# Reshaping a nanobody against a ParE-like toxin domain

The target is a ParE-like toxin domain-containing protein from Enterobacterales. The site lies near the N-terminus of the sequence shown, where a β-strand, a loop and a helix offer exposed backbone, hydrophobic side chains and several arginines.

Target sequence: MQLAEFRICQRATPSVVRKATRFIAAWQRGERIYKRLQTNGYIKIDIGPFWRLLSKDGGGHWHLMSHEAYNREIKK

Starting nanobody, 125 residues: DVQLVESGGGLVQPGGSLRLSCAASGRTSSIYMTGWFRQAPGKAREFVVAIYGDILIKDAVSLEGRFTISRDNAKNTVYLQINSLRPEDTAVYYCASAREDSDDDDSGFWGFDYWGQGTLVTVSS

Folding the sequences together gives this model.
Amino acid sequence: MQLAEFRICQRATPSVVRKATRFIAAWQRGERIYKRLQTNGYIKIDIGPFWRLLSKDGGGHWHLMSHEAYNREIKK
Amino acid sequence: DVQLVESGGGLVQPGGSLRLSCAASGRTSSIYMTGWFRQAPGKAREFVVAIYGDILIKDAVSLEGRFTISRDNAKNTVYLQINSLRPEDTAVYYCASAREDSDDDDSGFWGFDYWGQGTLVTVSS
């Protein structure tokens, strides 16, 4: 069985990592738990106010990052 | 109440491959996350890869494609396959694991509770 995956861009607490894991598992099951950014077509998943999962390729590659890093990434 | 023992390290030439093993014993049914770290001489310990439940967790930096984690639940063993070894991969490789109920106020070491003694990988020509 091929495992789903995500990449970690900054240190995160165990709670954030567990939440990210649950969201990626939900994504793999086909659940629509993401939001689409209108400006660039990226998709994201919010993990509380301070963390984001971001994919620039429609879910092919997910990156866990702080909200501050996320804001920089979506303005590129 | 969980003990981790790494093995499989050794001296290899650049371009070679190694498979490291992390055998777990004790109260292993509570383990939910297992991962690999490495520490080169004089450097900070760095994250390599982990499995958390059924999800792979990878570092965003450029170890991509050369390091593959796998799990054999029957043997309570997690493996790290290292391909295309380079001199900069020389380090002590540590296996680490975490219980499902790990404390949320952990120090930011990805919530790992248990650590092995490490296995040395040396890459030289």

Numbering is sequential along each chain, not by an antibody scheme. The binder's CDR2 runs along the target strand, E5 to I8, while CDR3 reaches the helix around S15 and R18. Every structure and effect here comes from comparing computed models, not from measurement. Each variant is built on, and judged against, the best design so far, which I call the template.

## Y to G at position 52, E to L at position 100

In CDR2, Y52 lies against the target's V17, R18 and T21; in CDR3, E100 only grazes R18. Upon replacing them with G and L, the complex is predicted to form far less readily. No reliable binding mode emerges. A ring and a negative charge vanish together near R18, so neither replacement can be singled out.

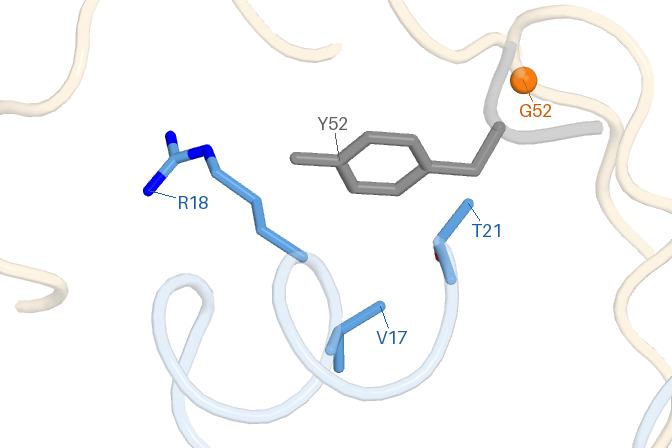
Y to G at position 52, overlaid on the template's pose, with the old side chain gray, the new residue orange and target V17, R18 and T21 blue. These views use one predicted model apiece and draw its polar contacts as dashes; a bond that most other predictions lack is treated as absent in the text.

## I to M at position 51, D to R at position 104

The binder's I51 brushes target L3, while D104 contacts S15 and forms a salt bridge with R18. On this prediction, M at 51 with R at 104 would make binding much weaker. The model cannot place the binder with confidence. Repulsion from R18 is a plausible cause, although the methionine may contribute.

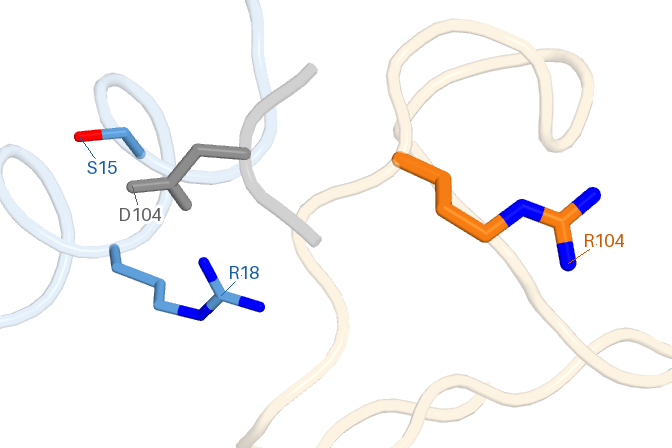
D to R at position 104, overlaid on the template's pose, with target S15 and R18.

## I to M at position 55

I55 nestles between strand and helix, touching the target's A4, F6, T21, I24 and A25. In silico, the methionine variant's affinity falls far below the template's, and its placement is uncertain. Since both residues are hydrophobic, I infer that this spot needs the branched shape of isoleucine as well as its greasiness.

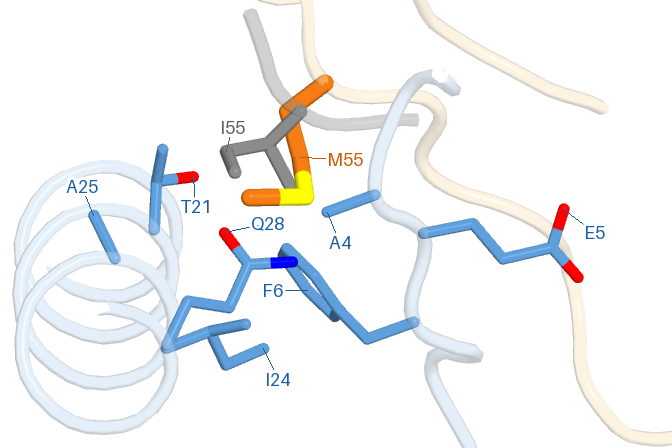
I to M at position 55, among target A4, F6, T21, I24 and A25.

## I to E at position 57

The binder's I57 rests on target F6 and I8. Carrying E here, the binder is predicted to interact far more weakly than the template. No dependable pose remains, probably because a carboxylate would give up its water without finding a partner on these nonpolar side chains.

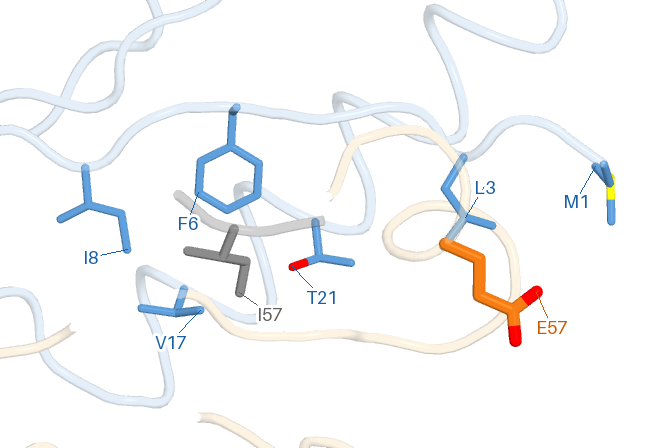
I to E at position 57, overlaid on the template's pose, near target F6, I8, V17 and T21.

## D to S at position 103

D103, in an acidic stretch of CDR3, makes only glancing contact with target P14. Upon its replacement with S, the modelled complex forms more readily, and this variant becomes the template.

Serine hardly touches P14 either, while neighbouring D104 gains contact with target T13 and loses its salt bridge to R18. These contacts do not clearly explain the gain; perhaps one less charge lets the loop settle more comfortably.

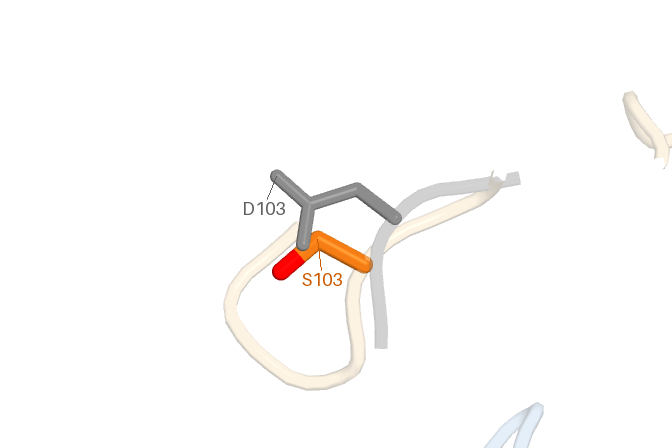
D to S at position 103, with no target residue close enough to be drawn.

## L to F at position 56, S to D at position 103

L56 touches target L3 and E5, and its backbone hydrogen-bonds to that of A4 and F6; S103 skims P14. On this prediction, F at 56 with D restored at 103 would weaken binding greatly. The binder has no convincing placement. The reversion undoes a gain, and the ring may also crowd the strand pairing.

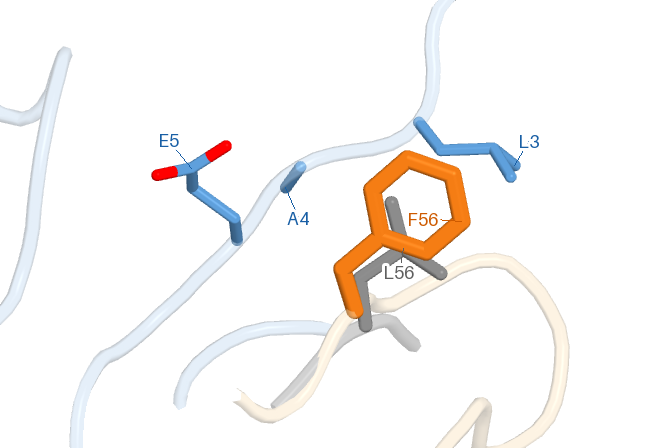
L to F at position 56, beside target L3, A4 and E5.

## I to F at position 57

Here F replaces the isoleucine lying on target F6 and I8. In silico, affinity declines steeply relative to the template, and no trustworthy pose is found. Taken with the glutamate result, this suggests a space that is selective for size and shape as well as nonpolar character.

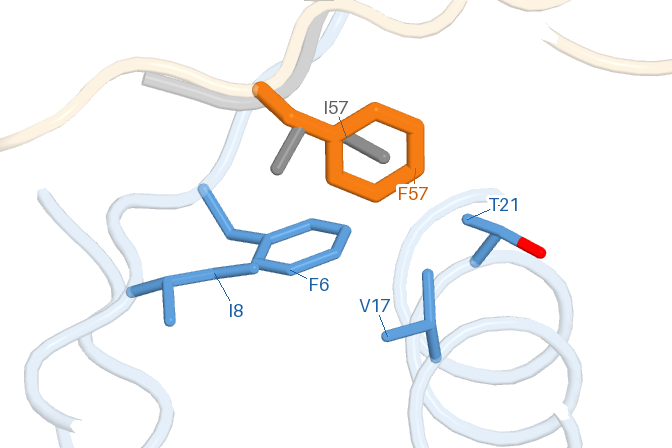
I to F at position 57, overlaid on the template's pose, near target F6, I8, V17 and T21.

## L to A at position 56, D to E at position 104

L56 sits along the target strand against L3 and E5. D104 now touches T13 and S15, hydrogen-bonding to both the side chain and backbone of S15. Carrying A at 56 and E at 104, the binder forms a weaker predicted interaction than the template.

A56 keeps the backbone bonds and L3 but loses E5, and E104 finds no lasting partner. Elsewhere, binder I51 meets L3 and D59 loses its hydrogen bond to R7. Either replacement could be responsible.

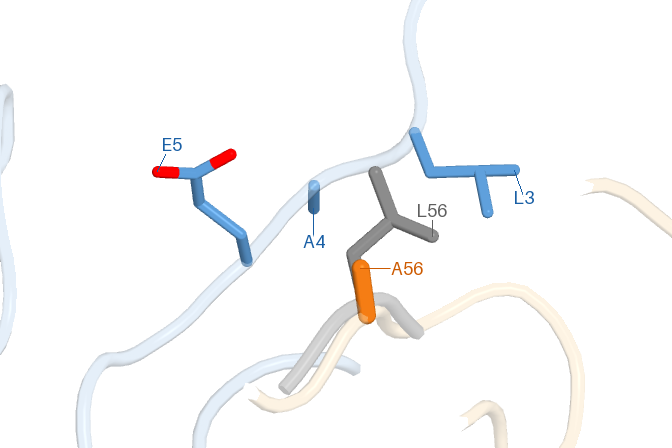
L to A at position 56, beside target L3, A4 and E5.

## D to W at position 104

This variant changes only the aspartate that touches target T13 and hydrogen-bonds to S15. Upon replacement with W, the complex is expected to form less readily. The indole leans on P14 and R18 instead, which apparently does not repay the lost bonds. A short carboxylate suits the start of a helix, where backbone NH groups are exposed.

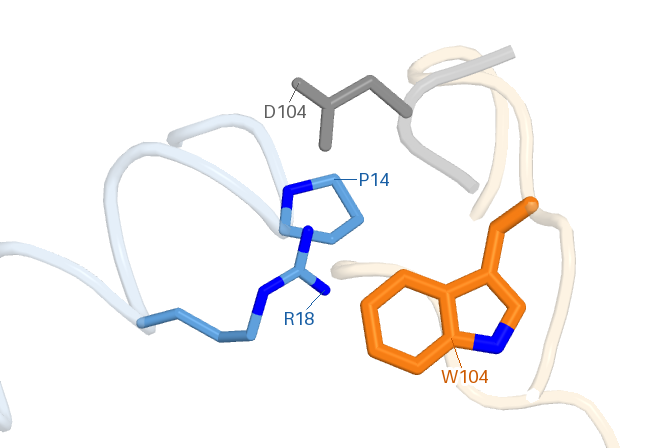
D to W at position 104, with the template overlaid on the variant's pose, near target P14 and R18.

## W to Y at position 110

In the template, W110 of CDR3 contacts target I8 and R11. On this prediction, Y would make binding stronger, and it is carried forward. Y110 keeps both contacts and adds V17, so the smaller ring probably fits better between strand and helix.

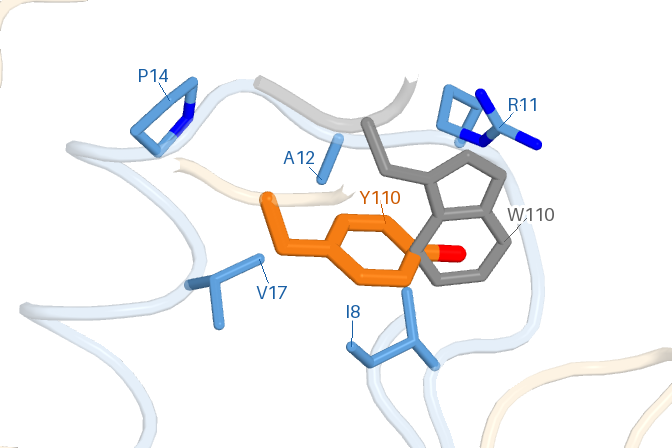
W to Y at position 110, among target I8, R11, A12, P14 and V17.

## I to Y at position 55, D to W at position 59

I55 contacts target F6, T21, I24 and A25, and D59 makes a hydrogen bond involving backbone with R7. In silico, the variant with Y at 55 and W at 59 has far lower affinity than the template. Its pose is unresolved. Either large ring might disrupt CDR2's fit along the strand.

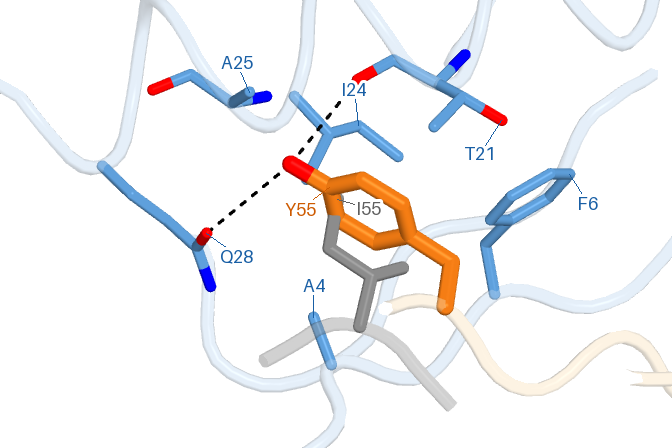
I to Y at position 55, among target A4, F6, T21, I24 and A25.

## Y to G at position 52, L to V at position 56

By now Y52 touches only target T21, while L56 still contacts L3 and E5 and pairs with A4 and F6. Carrying G at 52 and V at 56, the binder forms a stronger predicted interaction, and both replacements enter the template.

V56 preserves all of leucine's contacts, and G52 scarcely reaches T21. Binder M33 gains target V17, while D104 loses a hydrogen bond to T13. Valine's preference for strands may help, as may the space left by the ring, but the effects are not separable. The earlier loss with G52 may therefore reflect L100 or the different template.

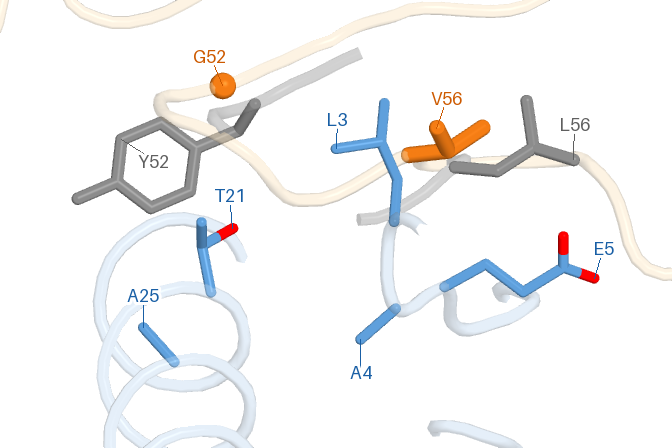
L to V at position 56 and Y to G at position 52, with target L3, A4, E5, T21 and A25.

## I to Y at position 55, Y to W at position 110

I55 occupies its hollow between target strand and helix, and Y110 contacts I8, R11, A12 and V17. Upon introducing Y at 55 and W at 110, the modelled complex forms far less readily, with no settled arrangement. Both variants containing Y55 fare badly, suggesting crowding, but this one also reverses a favourable replacement.

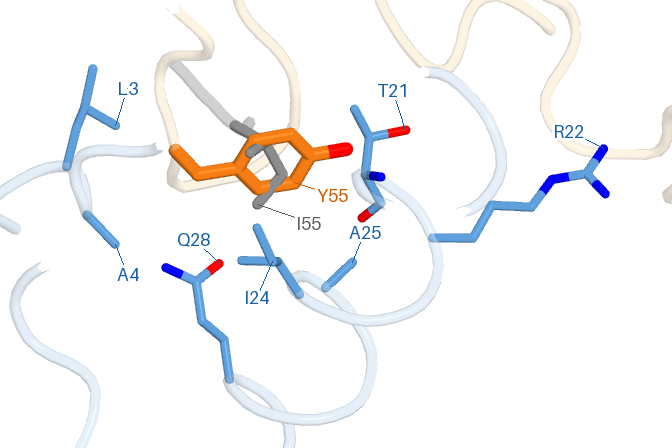
I to Y at position 55, near target A4, T21, I24 and A25.

## I to F at position 57, E to Y at position 100

I57 still covers target F6 and I8, and E100 now has a backbone-mediated hydrogen bond with R18. On this prediction, F at 57 with Y at 100 would make binding much weaker. Again the pose is unreliable. F57 alone did as much on an earlier template, so we learn little about position 100.

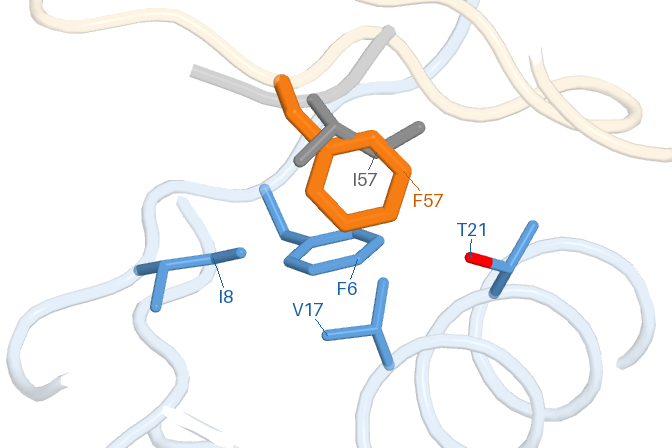
I to F at position 57, overlaid on the template's pose, near target F6, I8, V17 and T21.

## I to A at position 55

Alanine replaces the isoleucine touching target A4, F6, T21, I24 and A25. In silico, affinity drops sharply from the template's. A55 reaches only T21, and binder Y110 loses V17, although I51 picks up L3. A methyl group seemingly leaves the hollow underfilled, so smaller serves no better here than longer or bulkier.

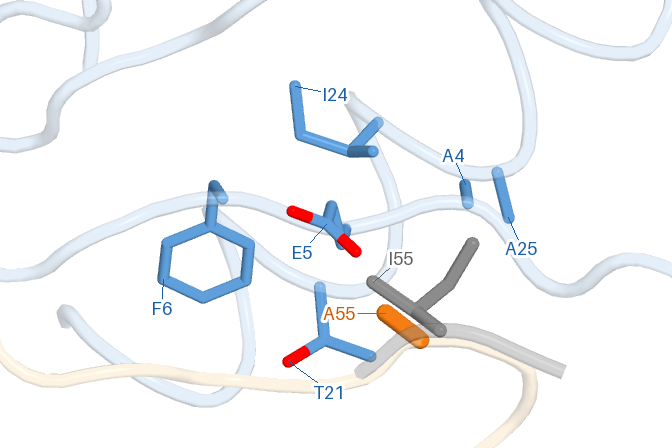
I to A at position 55, among target A4, F6, T21, I24 and A25.

## V to S at position 56

V56 contacts target L3 and E5 and pairs with the backbone of A4 and F6. Carrying S instead, the binder is predicted to interact far more weakly than the template. All those contacts persist, and binder I51 gains L3, so they do not explain the loss. Serine may bury less nonpolar surface or support the strand less well.

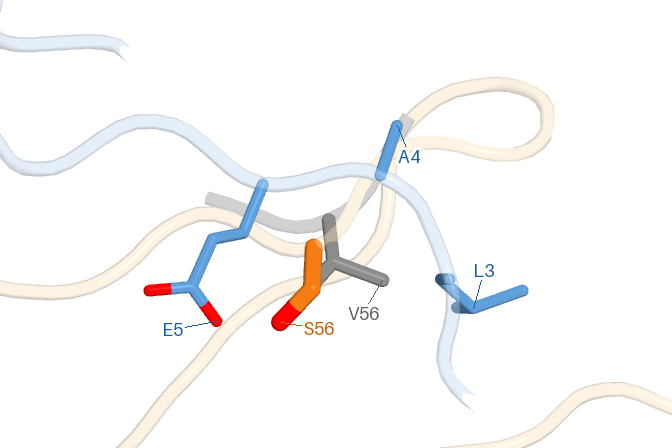
V to S at position 56, beside target L3, A4 and E5.

## Y to I at position 32

In CDR1, Y32 lies against target R18. Upon replacement with I, the complex is predicted to form much less readily. I32 still touches R18, but three binder contacts go: A60 with C9, D104 with T13 and Y110 with R11. D104 gains packing against S15. An aromatic face may suit the arginine better and help seat the whole binder.

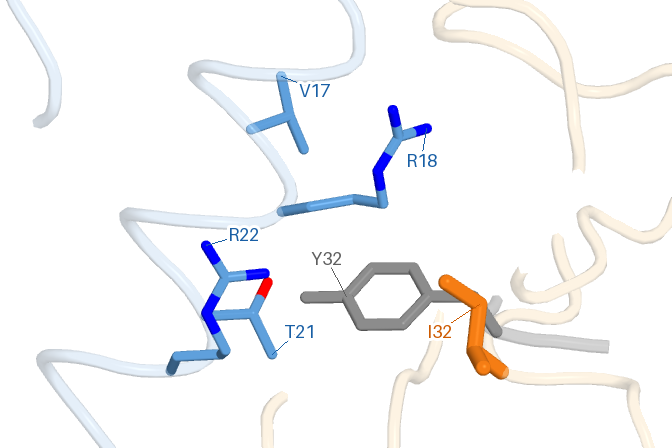
Y to I at position 32, near target V17, R18, T21 and R22.

## Y to R at position 32

The same tyrosine, resting on target R18, now becomes arginine. On this prediction, binding would be much weaker. R32 touches R18 but brings two positive charges together; the pose shifts, and binder E100 loses its hydrogen bond to R18. Repulsion probably compounds the loss of the ring.

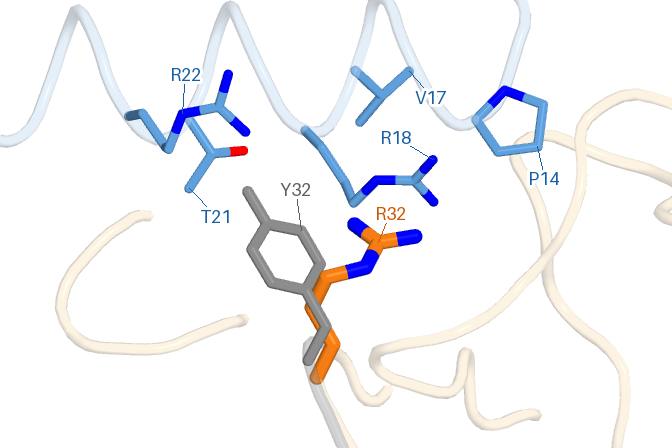
Y to R at position 32, near target V17, R18, T21 and R22.

## What the target wants from a binder

The best design carries Y to G at position 52, L to V at 56, D to S at 103 and W to Y at 110. Its modelled interface is confident, and it is predicted to bind far better than the starting nanobody.

Final sequence: DVQLVESGGGLVQPGGSLRLSCAASGRTSSIYMTGWFRQAPGKAREFVVAIGGDIVIKDAVSLEGRFTISRDNAKNTVYLQINSLRPEDTAVYYCASAREDSSDDDSGFYGFDYWGQGTLVTVSS

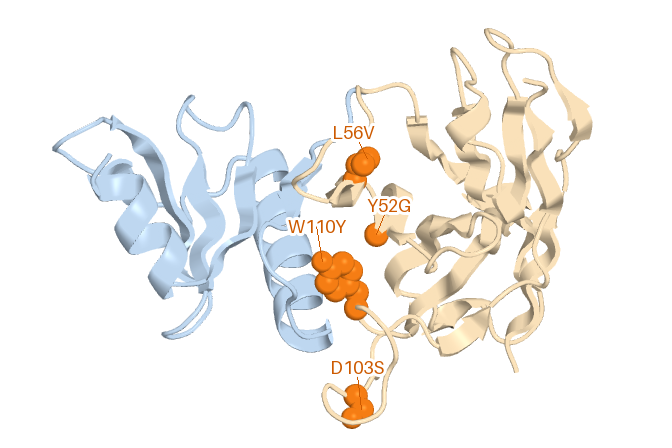
The final complex, with the target pale blue, the binder pale orange and side chains that differ from the start as orange spheres.

The predictions favour a binder that extends the target's sheet, with V56, K58 and A60 pairing to the backbone of target A4, F6 and I8. Binder K58 also forms a salt bridge with E5, though neither it nor A60 was varied. Along this strand, the models prefer branched aliphatic residues: isoleucine at 55 and 57, and valine at 56, whose gain came jointly with glycine at 52.

Toward the helix, they favour binder Y32 against R18, Y110 across I8, R11, A12 and V17, a short acidic D104 bonding to S15, and neutral serine at 103. The predictions argue against resizing 55, placing a charge or ring at 57, putting serine at 56, or bringing positive charge close to the target's R18.